# Interface substitutions in a nanobody designed against a bacterial nucleotidyltransferase domain protein

The target is a bacterial polymerase beta nucleotidyltransferase domain-containing protein.

Target sequence: MNPEMTEQQDYSRFIRAWRERISAREKYLSDCRKRAYRQAQKAVSTLQKEYGIKKAFLFGSLLDKNRFTDRSDIDLAVEGLEKAALFEAIGRLSQLGQFHIDILPWEDCKHSLKKEILLNGKLIYENSR

Starting nanobody (VHH), numbered sequentially along the chain: QVQLVETGGGLVQTGGSLRLSCKASGRTSDIDAMGWFRQAPGKERDFVAKIEWLSGRTTYADSVKGRFTISRDNASNMVYLLMNNLKPEDTAVYYCAALEFSLDGFNEDSEDLYWGQGTQVTVSS

Co-folded model of the target and the binder:
Amino acid sequence: MNPEMTEQQDYSRFIRAWRERISAREKYLSDCRKRAYRQAQKAVSTLQKEYGIKKAFLFGSLLDKNRFTDRSDIDLAVEGLEKAALFEAIGRLSQLGQFHIDILPWEDCKHSLKKEILLNGKLIYENSR
Amino acid sequence: QVQLVETGGGLVQTGGSLRLSCKASGRTSDIDAMGWFRQAPGKERDFVAKIEWLSGRTTYADSVKGRFTISRDNASNMVYLLMNNLKPEDTAVYYCAALEFSLDGFNEDSEDLYWGQGTQVTVSS
């Protein structure tokens, strides 16, 4: 029965519903970002165990909560991955969760990109050798 | 879901050393970083040191660089803080902290931060 509500009460219900949707979206994206990070950690562990890599950096939108979406890729820069294994590794690691994993061979990075990743990226793994 | 227990606090003279230990238990598989904060009477809780769990990368507050060393034992889920050349201004309650998601920083305001009960360190003249 709508006639019992004032125009002010209707407007207030609309604002509360809008705020609830915004809060739910923010929580959803925060949870997605945590899952993406877990997938990245699993991916780096798999690369170490099964592909024998030397280093792995996380970079890209996952590091910035304001740019990350549920459609974002996980971007890894990886040193020591055999070139012949690259596409097989991308497929293998993307199956670890809901996010596609993009692997950039460190050896192929231009100097400027290496500097950016060293400055703003996150080192996830480095072997001690 | 993560429980942290600190040990090793106590009374020590200026110039002395202490080693704090923190054991993590419970749902520890998602811990991304661990570290230490301290709170002196009447002051806010301050960052001391952290260690990234997978990489082993360490970060220190300027006030403790060169005197304090953080280390870890992943097999036992232990984190240690070796404190050398202690000064009266190091007197505080020291809290172990664990963070499940370190991408947004290791600070006292994080919603994903777990805290220990604290252990008192007192440095006398």

Every structure and binding outcome described here comes from computational prediction rather than measurement.

## CDR1 and the rim of the interface

The first mutant carries D32→S in CDR1. In the starting design, which is the initial reference, binder D32 lies against target Y37 and hydrogen bonds to both Y37 and Q41 on a target helix. If this substitution is made, binding is likely to be poorer. The mutant cannot be placed on the target with confidence. In this sequence background, the shorter serine may be unable to replace the hydrogen bonds of aspartate. The reference is unchanged.

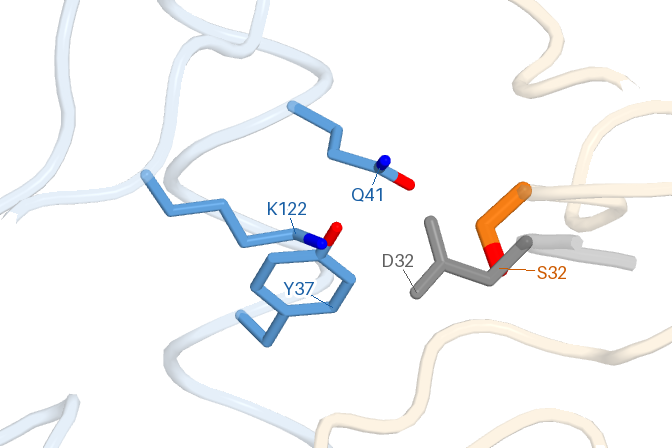
Binder D32→S near target Y37, Q41 and K122, with the old side chain in gray, the new one in orange and target residues in blue. The close-ups each come from a single predicted structure, whose polar contacts are dashed; the description keeps to bonds found in a majority of the models.

L113→I alters a CDR3 residue that has no persistent contact with the target. Applied to the reference, it is predicted to favor binding, and this mutant becomes the new reference. I113 makes no lasting contact either, but binder E111 gains a salt bridge to target K34, while binder S102 loses its hydrogen bond to target K122. The effect appears indirect, with the β-branched isoleucine perhaps adjusting how the loop presents its acidic residues.

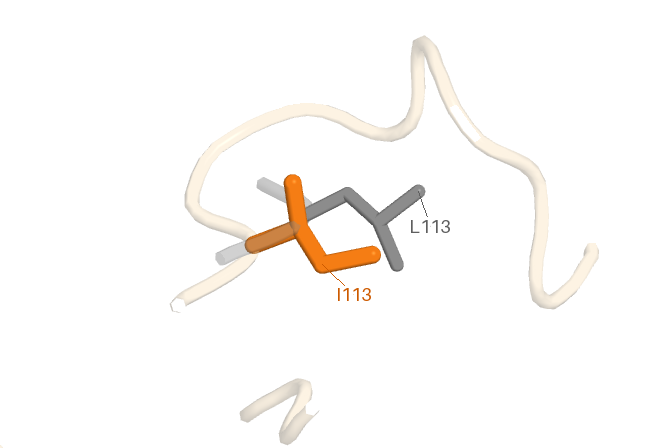
Binder L113→I, with no target residue close enough to be drawn.

In CDR2, R57→S replaces an arginine that rests on L123 of a target strand. The mutant is expected to bind about as well as the reference. Serine only grazes target L123, which suggests that the arginine contact contributes little in this setting. The substitution is not carried forward.

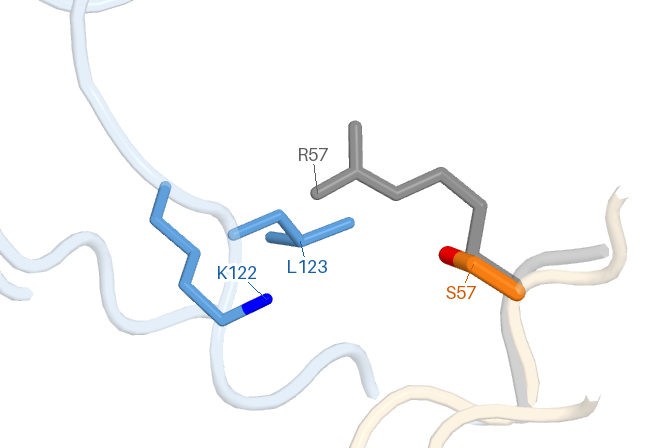
Binder R57→S near target K122 and L123.

The next mutant combines D32→S and A33→V in CDR1 with R57→S. Binder D32 hydrogen bonds to target Y37 and Q41, binder A33 has no regular partner, and binder R57 leans on target L123. When the three substitutions are introduced, predicted binding declines sharply, and none is kept. No reliable binding geometry emerges. Trimming contacts in two loops at once may be responsible, although the loss cannot be assigned to any one change.

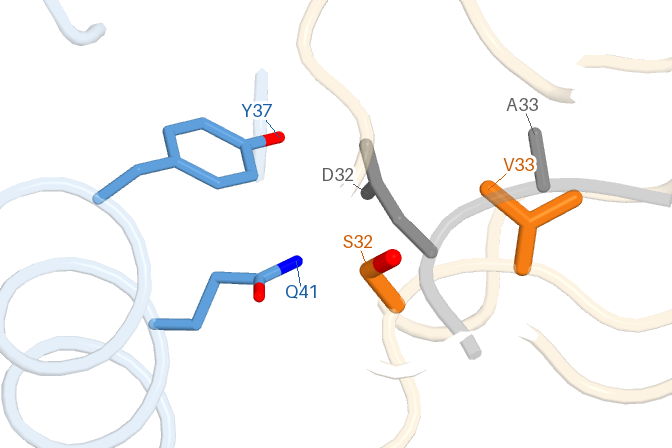
Binder D32→S and A33→V near target Y37 and Q41.

## Salt bridges to the target lysines

D112→E lengthens a CDR3 side chain that forms a salt bridge with K34 on the target helix. In the computational screen, it is predicted to weaken binding greatly, so D112 stays. The position of the mutant on the target is uncertain. Because glutamate keeps the charge and adds only a methylene group, the site probably depends on exact placement of the carboxylate, or on a loop shape that aspartate supports.

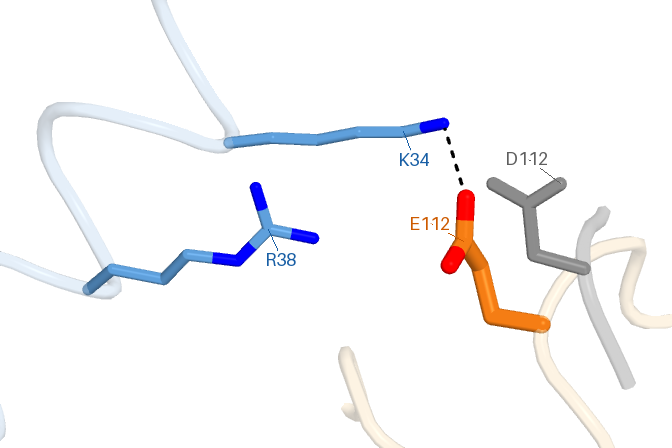
Binder D112→E near target K34 and R38.

E52→L puts a nonpolar side chain in place of the CDR2 glutamate that pairs with K122 on the target strand. The variant shows much reduced binding in the predictions and is set aside. It yields no dependable model of the complex. Leucine has similar bulk but cannot form a salt bridge, so it would presumably leave the target lysine beside a hydrophobic group without its countercharge.

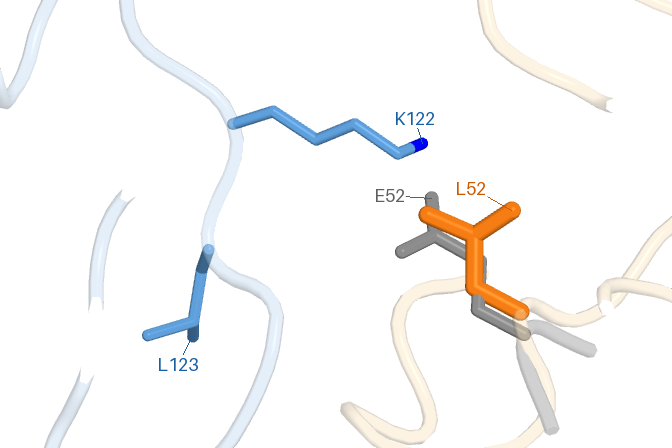
Binder E52→L near target K122 and L123.

At the same binder position, E52→R reverses the charge of the residue paired with target K122. If this change is made, binding is predicted to be far poorer, and the reference retains E52. The binder again has no well-defined placement. Repulsion between arginine and lysine is plausible, and together the leucine and arginine results point to the missing carboxylate as the common cause.

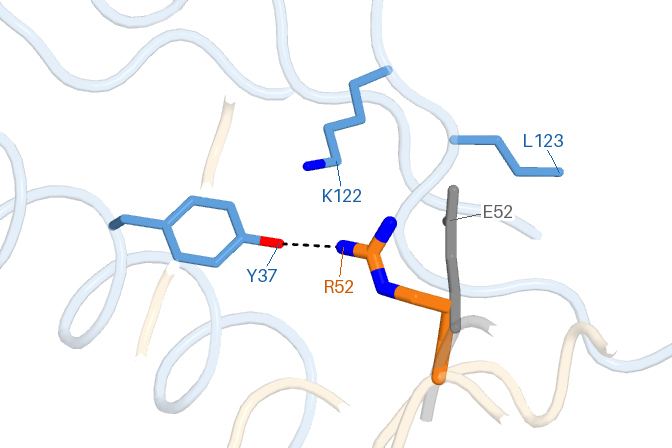
Binder E52→R near target Y37, K122 and L123.

## Nonpolar contacts of CDR3 and CDR2

F101→L replaces the CDR3 aromatic ring that lies across R33, K34 and Y37 of the target helix. The mutant is expected to bind far less avidly than the reference and is not retained. Its contacts cannot be assigned reliably. A flat phenyl ring can cover both a tyrosine and the aliphatic stems of arginine and lysine, and leucine, although also hydrophobic, probably lacks the area and shape to do so.

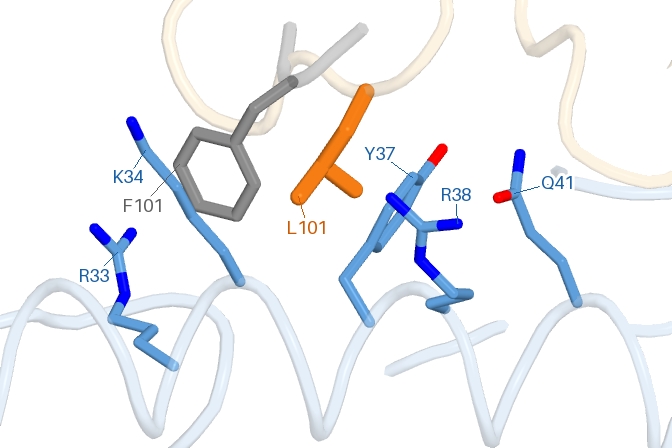
Binder F101→L near target R33, K34, Y37, R38 and Q41.

S55→T in CDR2 is combined with L103→R and D112→E in CDR3. Binder S55 shares a backbone hydrogen bond with target I124, binder L103 sits among target Y37, L58, L63 and K122, and binder D112 pairs with target K34. Applied to the reference, the set strongly disfavors modelled binding and is discarded. No convincing complex is obtained. Arginine would bring a positive charge into a largely nonpolar site next to a lysine, but D112→E is already very damaging alone, so the roles of the other two changes are unresolved.

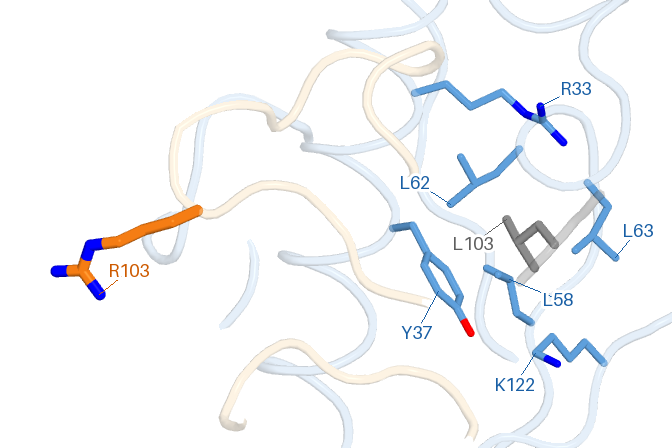
Binder L103→R, with the mutant laid onto the reference pose, near target Y37, L58, L62, L63 and K122.

L103→I exchanges the binder leucine lodged among target Y37, L58, L63 and K122 for its isomer. When it is introduced, computed binding falls steeply, and L103 is kept. The bound orientation becomes uncertain. With size and hydrophobicity nearly unchanged, shape is the likely explanation: moving the branch closer to the backbone may crowd the loop or keep the side chain from filling the site.

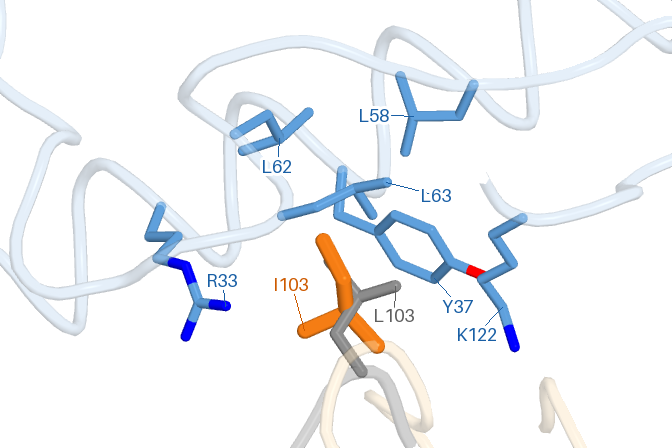
Binder L103→I near target Y37, L58, L62, L63 and K122.

In CDR2, L54→Y changes a leucine that touches both Q41 on the target helix and I124 on the target strand. The screen predicts much weaker binding, and the reference stands. The mutant has no trustworthy docked arrangement. A long, rigid phenol may simply not fit the space that leucine occupies between helix and strand.

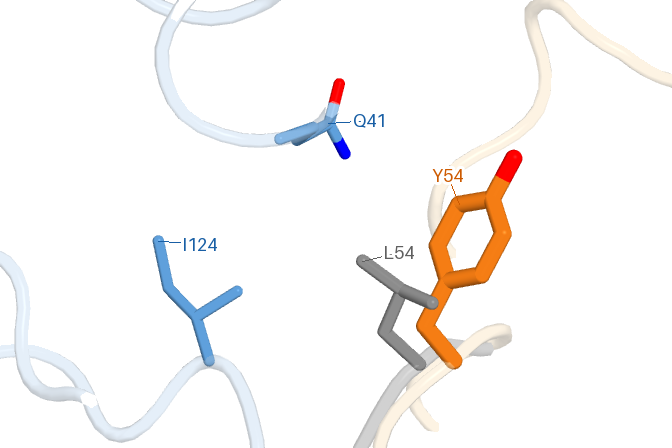
Binder L54→Y, with the mutant laid onto the reference pose, near target Q41 and I124.

Another mutant joins R57→S with the CDR3 substitutions L99→E and N107→S. Binder R57 rests on target L123, whereas L99 and N107 have no stable target partners. The variant shows reduced predicted binding and is not adopted. S57 only brushes target L123, and E99 and S107 make no regular contacts. Elsewhere, binder S55 gains packing against target I124, binder S102 a hydrogen bond to target K122, and binder L103 a contact with target L62. These gains do not explain the decline. Since R57→S alone is about neutral, the cost probably involves one or both CDR3 changes.

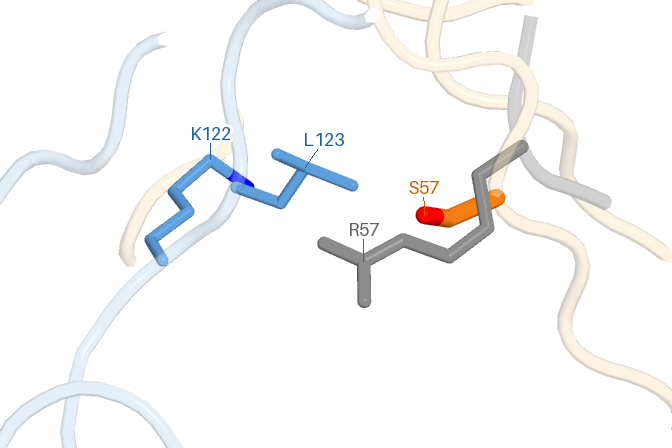
Binder R57→S in the triple mutant, near target K122 and L123.

L54→A shortens the binder side chain spanning target Q41 and I124 to a methyl group. If it is made, binding is expected to be poorer, so L54 remains. Alanine scarcely reaches target I124. The backbone hydrogen bond from binder S55 to target I124 disappears, as do the packing of binder D30 on target R38 and the salt bridge from binder E111 to target K34, although binder S102 regains its bond to target K122. Taken with the tyrosine result, this suggests that a medium-sized aliphatic residue here helps seat the whole binder.

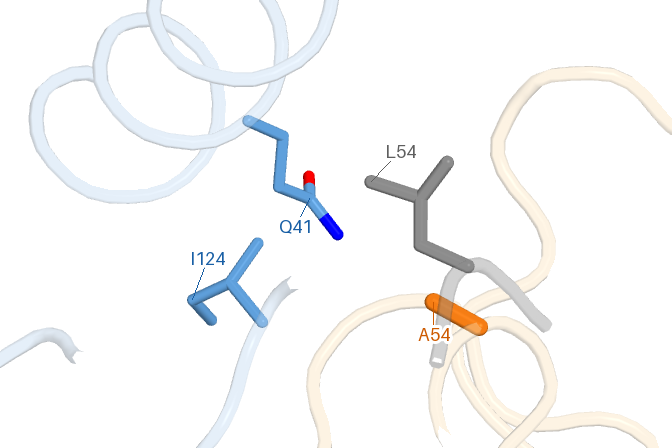
Binder L54→A near target Q41 and I124.

## The loops around target Y37

D32→S and A33→V in CDR1 are next combined with D109→N in CDR3. Of the original binder residues, only D32 consistently engages the target, lying on Y37 and hydrogen bonding to Y37 and Q41. According to the predictions, this mutant should bind far more avidly than the reference. It becomes the new reference, with all three substitutions carried forward alongside L113→I.

Binder S32 still rests against target Y37 but lacks the hydrogen bonds of aspartate, and neither V33 nor N109 holds a contact with the target. Binder S102 now hydrogen bonds to target Y37, and binder L103 extends its packing to target L62. One interpretation is that CDR3 settles more closely and takes over the bond to the tyrosine. D32→S is unfavorable alone in the starting design, and the same CDR1 pair is strongly unfavorable with R57→S, so the benefit appears to depend on the combination. D109→N is not tested alone and cannot be given sole credit.

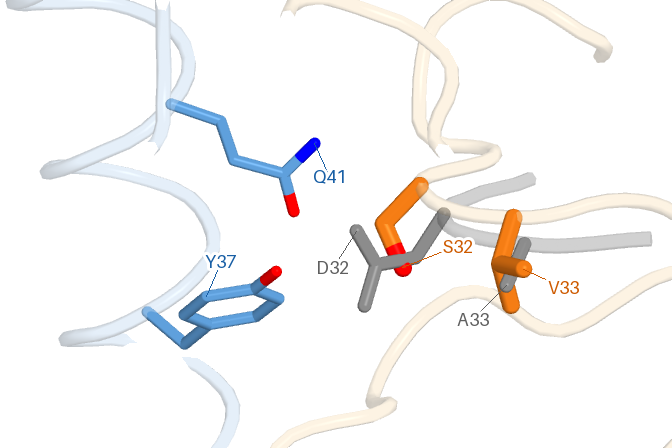
Binder D32→S and A33→V near target Y37 and Q41.

I31→N, S55→W and L103→D alter one residue in each CDR. Binder I31 lightly touches target Q41, and binder S55 lies on target L123 while bonding to the backbone of I124. Binder L103 is surrounded by target Y37, L58, L62, L63 and K122. When these substitutions are introduced, modelled binding declines severely, and the reference is unchanged. The complex is too uncertain for its contacts to be read. Burying aspartate among leucines would be costly, and tryptophan could obstruct the backbone pairing, but neither effect is isolated.

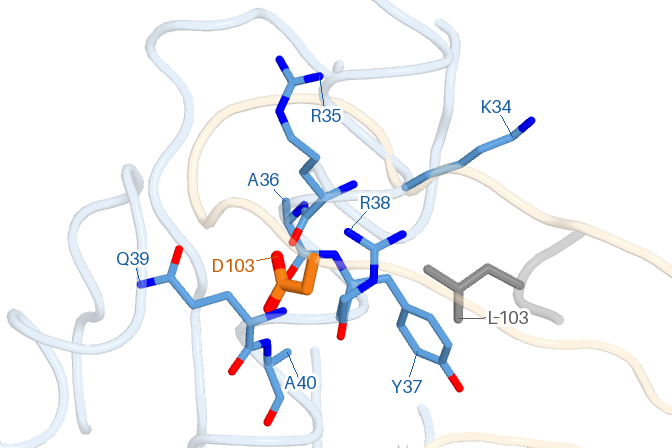
Binder L103→D, with the mutant laid onto the reference pose, near target residues K34 through A40.

A further mutant carries S32→M, F101→V and L103→K. All three original binder residues touch target Y37, with F101 also covering target R33 and K34, and L103 reaching target L58, L62, L63 and K122. In the screen, the combination is predicted to weaken binding greatly, and it is dropped. No credible binding mode is found. Valine offers less surface than phenylalanine, lysine puts a charge among the target leucines, and methionine may crowd the tyrosine. Any of these could contribute.

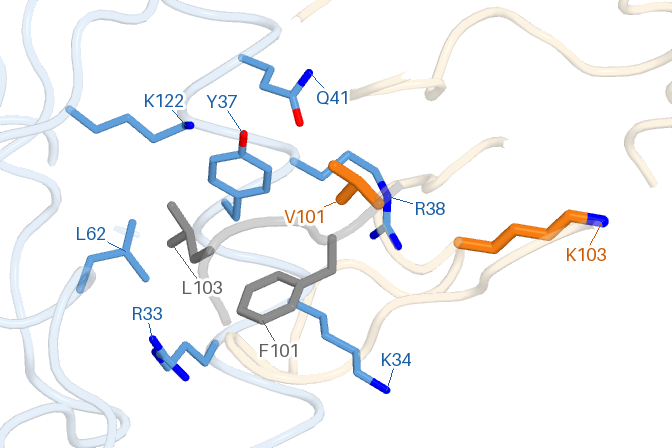
Binder L103→K and F101→V, with the mutant laid onto the reference pose, near target R33, K34, Y37, L62 and K122.

I31→L in CDR1 is tested with F101→M and E111→K in CDR3. Binder I31 grazes target Q41, binder F101 covers target R33, K34 and Y37, and binder E111 forms a salt bridge with target K34. The variant shows greatly reduced computed binding and is not kept. Its placement is unreliable. Loss of the aromatic ring would be consistent with the F101→L result, and a lysine facing target K34 would turn attraction into repulsion, though the individual effects cannot be separated.

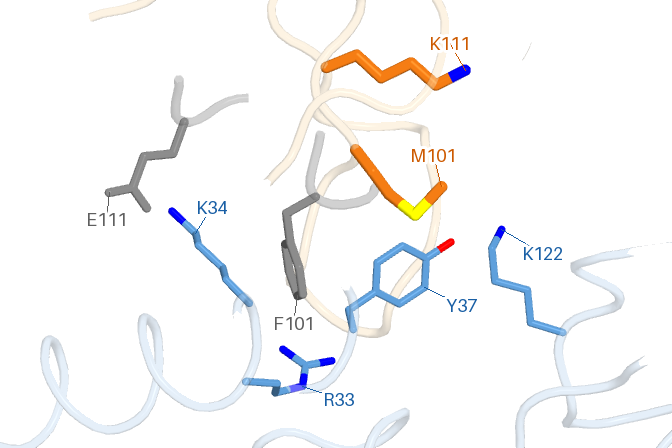
Binder F101→M and E111→K near target R33, K34, Y37 and K122.

E100→W replaces a CDR3 glutamate that makes only glancing contact with target Y37, R38 and Q41. If this substitution is made, binding is predicted to be far poorer, and E100 is retained. The mutant has no clear position on the target. The indole may be too large for the space beside the helix, or the negative charge may matter near the basic residues of the target even without a salt bridge.

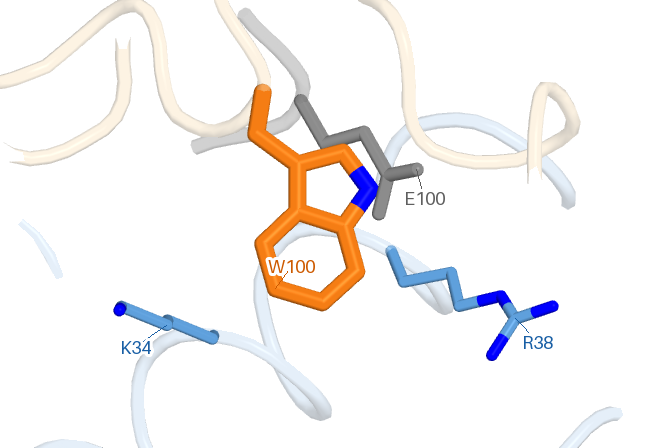
Binder E100→W near target K34 and R38.

## The interface as a whole

The best design overall carries D32→S, A33→V, D109→N and L113→I. It is predicted to bind far better than the starting nanobody, and its interface is modelled with moderate confidence.

Final nanobody sequence: QVQLVETGGGLVQTGGSLRLSCKASGRTSDISVMGWFRQAPGKERDFVAKIEWLSGRTTYADSVKGRFTISRDNASNMVYLLMNNLKPEDTAVYYCAALEFSLDGFNENSEDIYWGQGTQVTVSS

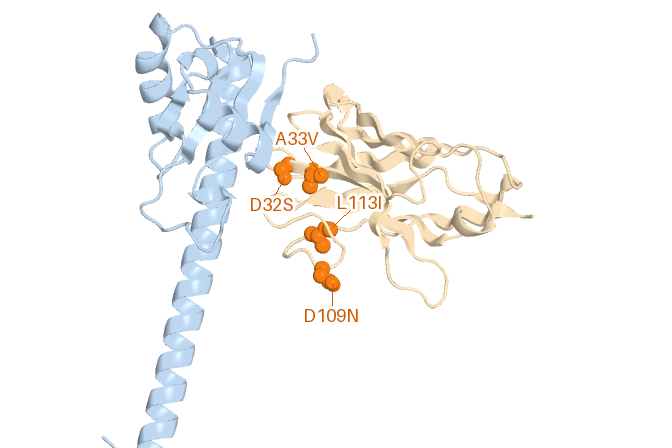
The whole final complex, with the target in pale blue, the binder in pale orange and the side chains that differ from the start as orange spheres.

The predictions favor a binder with closely fitted nonpolar side chains at three positions. Binder position 101 calls for an aromatic ring over target R33, K34 and Y37. Position 103 calls for leucine among target Y37, L58, L62, L63 and K122. Position 54 prefers leucine to both alanine and tyrosine, and in the final design it lies against target V44 and I124.

Around this core, the predictions favor acidic binder residues opposite the basic residues of the target: D30 with target R38, E52 with target K122, D104 with target R33, and both E111 and D112 with target K34. Single substitutions support the importance of E52 and D112, while the case for the others rests mainly on modelled contacts. Small polar binder residues complete the surface, with S32 and S102 engaging target Y37 and S55 pairing with the backbone of target I124.

The changes to avoid in the binder are removing or reversing the charge at 52, giving up the ring at 101, and placing tryptophan at 100. Charged residues at 103 also look unsuitable, although they appear only in combinations. Even the conservative D112→E and L103→I carry large predicted penalties. The predicted gains come from keeping the main contacts intact while changing loop residues that mostly do not touch the target, and S32, V33 and N109 are supported only as a set.